Q: The target is an anti-sigma factor antagonist from Actinoplanes.

Target sequence: MLPAHGSSGDWSEDFAVTVPFAVTKDVGNDGVARLRVTGGVDNNVSETLTALLINAIEHDDVQELVVDLTDAQFLSAAGLRCLLDARSTALRRGRGFRLQNPTVIVTQVLQVTGFAELLDPANPTT

Starting minibinder: SEREKFRELLRRALELARRGFPPEEAEELLREYDSSFKDEKLAQKFAIAASIMRAFERGASSVYVRVGNESVYVDNDPKSEGRDFVEALREILR

Backbone model:
Amino acid sequence: MLPAHGSSGDWSEDFAVTVPFAVTKDVGNDGVARLRVTGGVDNNVSETLTALLINAIEHDDVQELVVDLTDAQFLSAAGLRCLLDARSTALRRGRGFRLQNPTVIVTQVLQVTGFAELLDPANPTT
Amino acid sequence: SEREKFRELLRRALELARRGFPPEEAEELLREYDSSFKDEKLAQKFAIAASIMRAFERGASSVYVRVGNESVYVDNDPKSEGRDFVEALREILR
């Protein structure tokens, strides 16, 4: 168990309003791995998210990785890089990649940061 | 008390887990306890438990949850090296 950041309970009430960071994985019989990201992706979780995405892509039965952003509240710059790296990795492995259900805020961030290509499905052919 | 309420929630969640975690009953349980905890630690524990329960009601094979510096990885695949759902809930209960 890691130590807390040393704060009292007052500022922790603000965290109680925000849902936890969570990633679920579901691999269907159709060869699609669906990873659903919940909460905010900040620098503290970006390495973990990268590992989870890469692990899903490298599963032998997976032909497409879908990252479901329905419940994603926020993506930091590190979070955006994780998605781009996962997209590149999926394509190198001959697998598809797409985002699903980005919120308005996440979509705007992708557009203004120059990562709008993540909004388009990527397929490995050619 | 909130502590007693939290204990009852987890007892009910563990009972659902033993019955294969029926999705409609799981969502009903979470709805009943939503916003029920003002204590910071209990609210955090509820948020973690809720994330795990929702993952498994949706049929997820695994879930990673992080709050602050604390994280829980749960894997409901019997071939997996991860912590199963029931063990994770029992740890939260302690």

A: All structures and binding effects here are computed, not measured, and may be mistaken.

Q: What does A60I do to the binder?

A: Predicted binding is much weaker. The binder's Ala60 sits in a loop against the target's Thr24, and with isoleucine no reliable pose emerges. The site may lack room for a branched side chain.

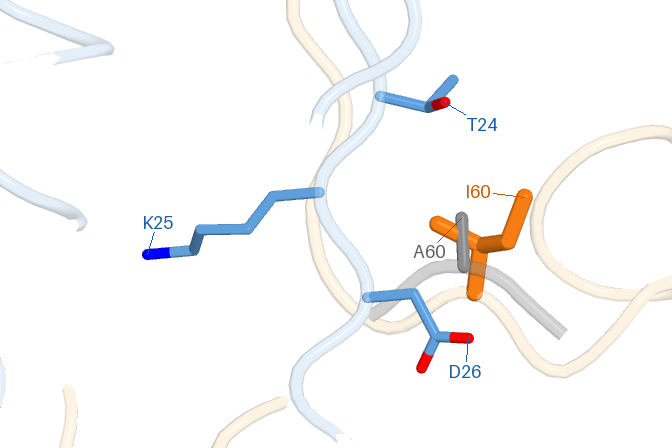
A60I beside the target's Thr24, Lys25 and Asp26, with the old side chain gray, the new one orange and target residues blue. Only one of the repeated predictions is pictured each time, with dashes for its possible hydrogen bonds; the text goes by what most predictions agree on, which may be fewer bonds.

Q: What about V67L?

A: This variant is predicted to bind better and becomes the template. Val67, in the binder's first strand, rests on the target's Pro20. Leucine also reaches the target's Thr18, so its extra length probably covers more of that loop. The binder's Arg66 gains a hydrogen bond to the backbone of the target's Asn44.

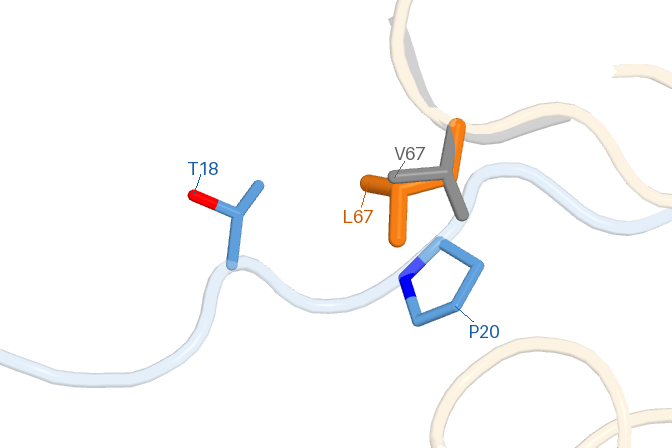
V67L with the target's Thr18 and Pro20.

Q: How does A60I+R66I fare?

A: The predicted effect is strongly negative. Ala60's contact with the target's Thr24 and Arg66's hydrogen bonds to the target's Phe21 and Asn44 give way to an uncertain pose. A60I is already damaging alone, so the part played by R66I is unclear.

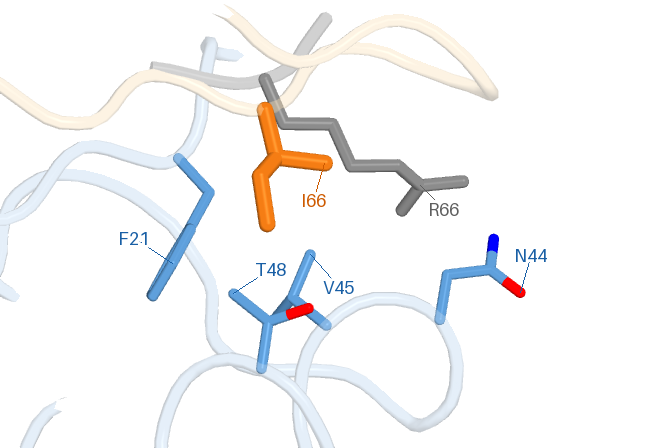
R66I near the target's Phe21, Asn44, Val45 and Thr48.

Q: And R66G?

A: It is predicted to weaken binding sharply, leaving no dependable pose. The binder's Arg66 pairs backbone to backbone with the target's Phe21 and bonds to Asn44. Glycine removes the side chain and may loosen the strand.

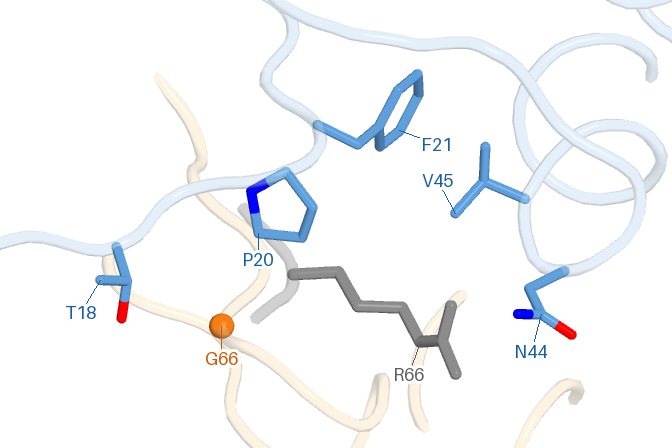
R66G among the target's Thr18, Pro20, Phe21, Asn44 and Val45.

Q: What happens with P23L+R66E?

A: Predicted binding is far weaker, and the pose is unresolved. Pro23, in the binder's second helix, has no steady target contact. Glutamate reverses the charge at 66 and cannot donate a side-chain hydrogen bond to the backbone of the target's Asn44, but either substitution could be responsible.

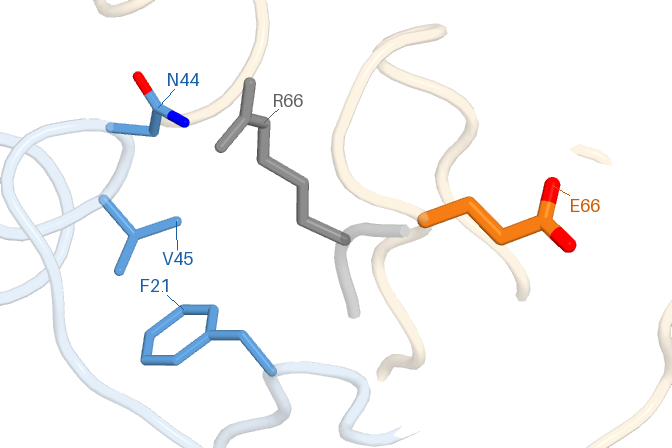
R66E near the target's Phe21, Asn44 and Val45.

Q: What does S80N do?

A: The predicted effect is positive, and this is the new template. Neither serine nor asparagine in this binder loop touches the target steadily. Elsewhere, the binder's Ala47 and Ala55 ease off the target's Pro20 and Thr24, respectively. The contacts do not explain the gain.

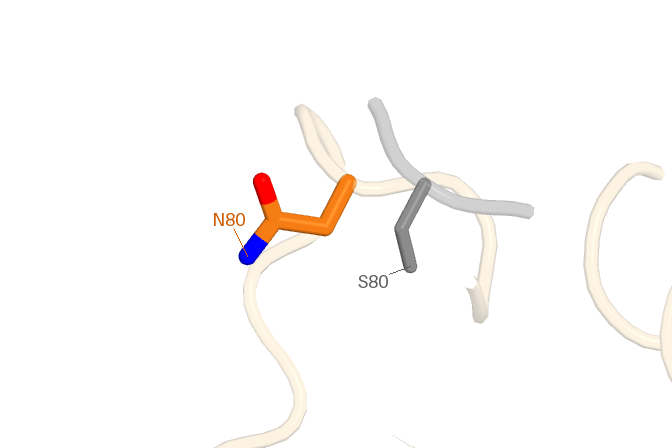
S80N, with no target residue close enough to draw.

Q: How about E40L+A47E?

A: The variant is predicted to bind much worse. Both positions lie in the binder's third helix, and 40 makes no steady target contact with either side chain. Ala47 only grazes the target's Thr18 and Pro20, whereas glutamate presses on Pro20. A charge against that nonpolar ring could be costly, though its effect is not isolated.

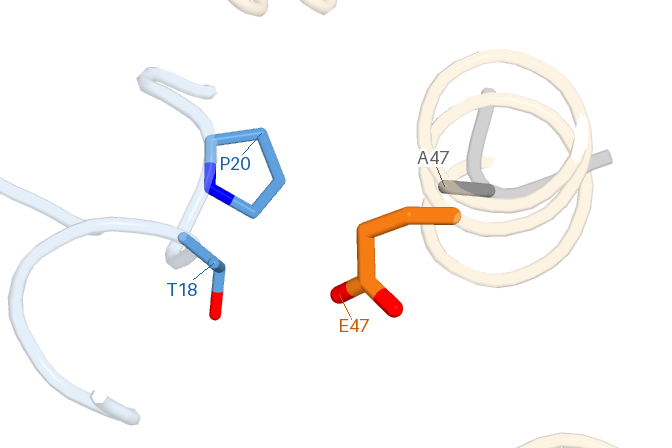
A47E with the target's Thr18 and Pro20.

Q: What comes of V63I?

A: Predicted binding is much weaker. The binder's Val63 lies in the first strand against the target's Thr24, and isoleucine yields no trustworthy pose. Just one added carbon makes the difference, suggesting a tight fit.

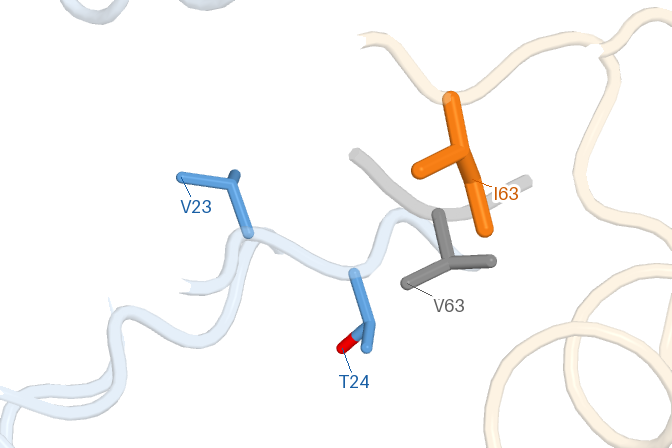
V63I laid onto the template's pose, with the target's Val23 and Thr24.

Q: And M53L+V63I?

A: The predicted effect is strongly negative. Position 53, in the binder's third helix, has no steady target contact before or after. Ile63 meets the target's Thr24 as valine does, but the pose shifts, which is consistent with crowding.

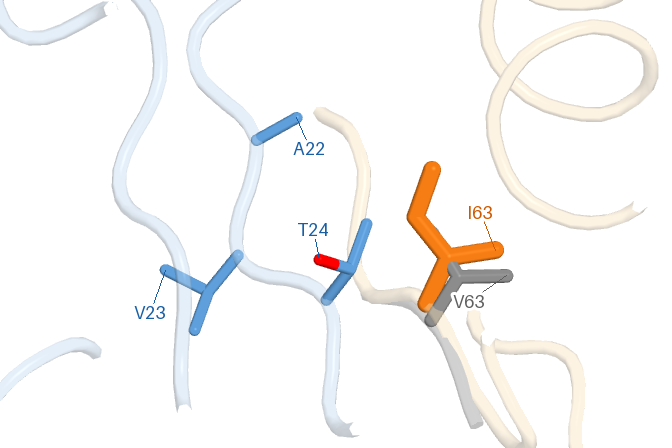
V63I beside the target's Ala22, Val23 and Thr24.

Q: What does E40M+A55Q do?

A: It is predicted to weaken binding greatly, and no convincing pose remains. In the binder's third helix, Glu40 lacks steady target contact and Ala55 just brushes the target's Thr24. Glutamine may be too large there, but the methionine could also matter.

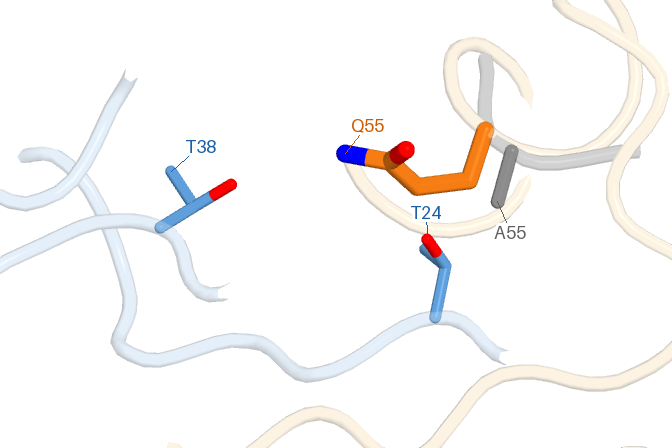
A55Q laid onto the template's pose, with the target's Thr24 and Thr38.

Q: How does R66G fare on the template carrying Asn80?

A: Predicted binding is again far weaker. This time Gly66 keeps arginine's backbone hydrogen bond to the target's Phe21, so that bond alone is apparently insufficient. The contacts leave the loss unexplained, though glycine's poor fit to strands is a plausible cause.

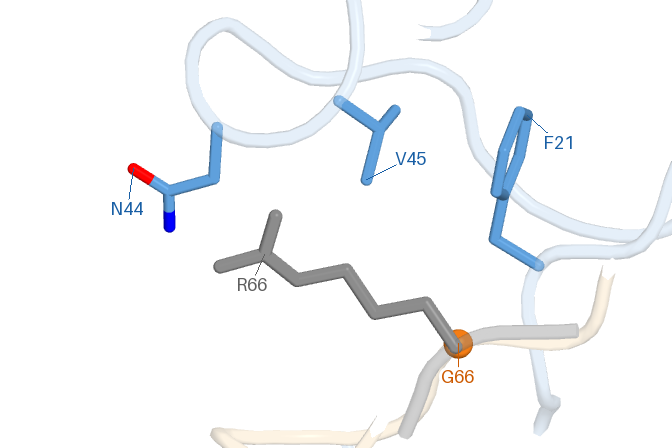
R66G with the target's Phe21, Asn44 and Val45.

Q: What about V63A?

A: It is predicted to bind worse. Where the binder's valine sits firmly on the target's Thr24, alanine only skims Val23 and Thr24. The binder's Ala55 gains contact with Thr24 while Ala60 loses it. Alanine seems to underfill a space that isoleucine overfills.

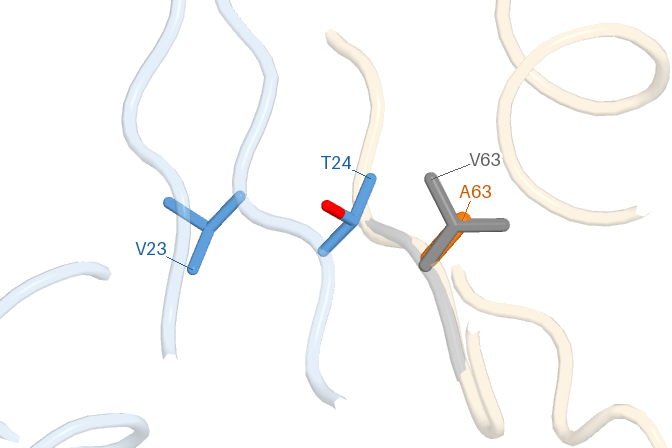
V63A with the target's Val23 and Thr24.

Q: What is the effect of Y64L?

A: Predicted binding is much weaker, with no reliable pose. Tyr64, in the binder's first strand, lies against the target's Phe21 and the helix residues Thr48 and Leu52, while its backbone bonds to Val23. Leucine probably cannot span this patch as a broad aromatic ring does.

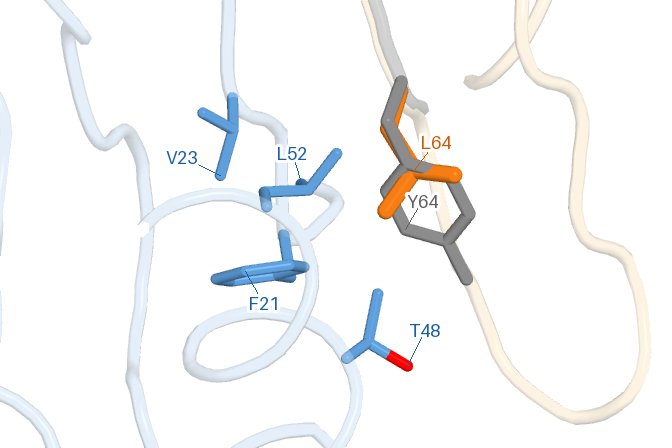
Y64L among the target's Phe21, Val23, Thr48 and Leu52.

Q: And S51H+L67V?

A: The predicted effect is negative. In the binder's third helix, histidine at 51 leans on the target's Pro20, which serine hardly reaches. Valine at 67 keeps Pro20 but gives up Thr18. Undoing the earlier V67L gain could account for the decline, leaving histidine's role uncertain.

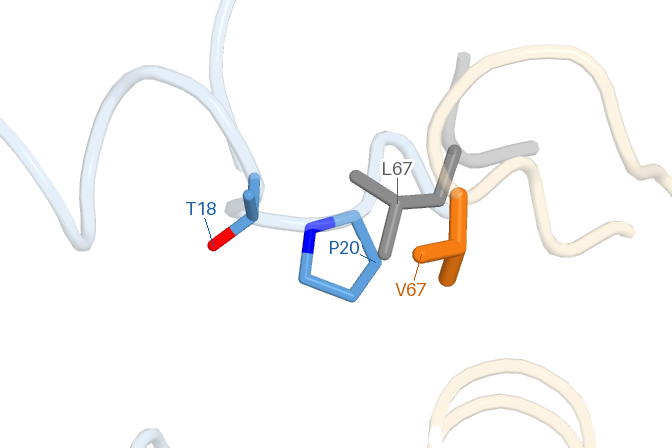
L67V with the target's Thr18 and Pro20.

Q: What happens with L10A+S61D?

A: The pair is predicted to strengthen binding, and both enter the template. Position 10, in the binder's first helix, has no steady target contact either way. In the first strand, Asp61 keeps serine's backbone pairing with the target's Lys25, adds contact with Asp26 and hydrogen-bonds to the backbone of Val27. The binder's Ala47 also settles back onto the target's Pro20. Aspartate is a good acceptor for backbone NH groups, which may help, but neither substitution appears alone.

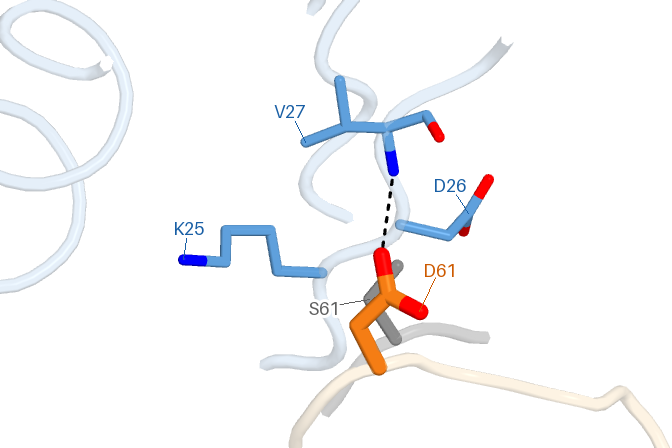
S61D with the target's Lys25, Asp26 and Val27.

Q: How does F37R+Y64L fare?

A: This variant is predicted to bind far worse, and its pose is uncertain. Phe37, in a binder loop, has no steady target contact. Removing Tyr64's ring from the target's Phe21, Thr48 and Leu52 is probably enough, given the result for Y64L alone.

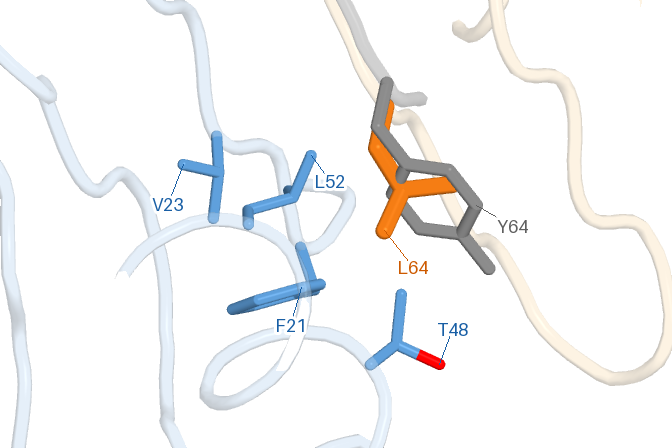
Y64L near the target's Phe21, Val23, Thr48 and Leu52.

Q: What about L30I+K79E?

A: Predicted binding is stronger, so the variant becomes the template. Position 30 is in the binder's second helix and 79 is in a loop. Neither touches the target steadily before or after, so the contacts offer no explanation and no way to divide the credit.

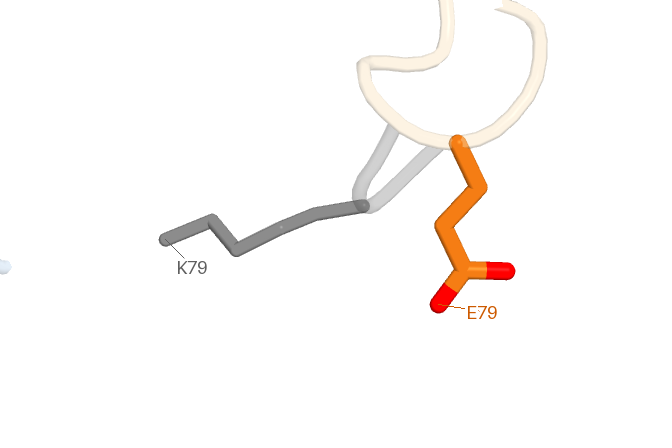
K79E, with the old binder laid onto the new pose and no target residue close enough to draw.

Q: Which design is best overall?

A: The one carrying L10A+L30I+S61D+V67L+K79E+S80N. It is predicted to bind much better than the start, with a confidently modelled interface.

Final sequence: SEREKFRELARRALELARRGFPPEEAEELIREYDSSFKDEKLAQKFAIAASIMRAFERGADSVYVRLGNESVYVDNDPENEGRDFVEALREILR

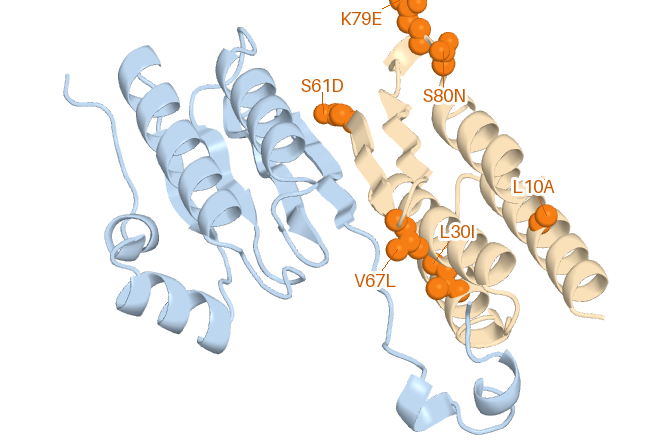
The final complex, with the target pale blue, the binder pale orange and side chains that differ from the start as orange spheres.

Q: What does this target want from a binder?

A: The predictions favor a strand that pairs with the target's backbone, through binder positions 61 and 62 at Lys25, 64 at Val23 and 66 at Phe21. Along it, they favor tyrosine at 64 to cover the target's Phe21, Thr48 and Leu52, and arginine at 66, which can reach the backbone of Asn44. Near the target's Thr24, size appears critical, with alanine preferred at binder position 60 and valine at 63.

Leucine outperforms valine at 67, although its Thr18 contact does not persist in the final model. There it rests on the target's Pro20, as do the binder's Ala47 and Val65. Aspartate at 61 looks useful, on the evidence of a paired substitution.

The predictions argue against isoleucine at 60 or 63, alanine at 63, leucine at 64 and glycine at 66. Larger polar side chains at 47 and 55 are suspect, but appear only alongside other changes.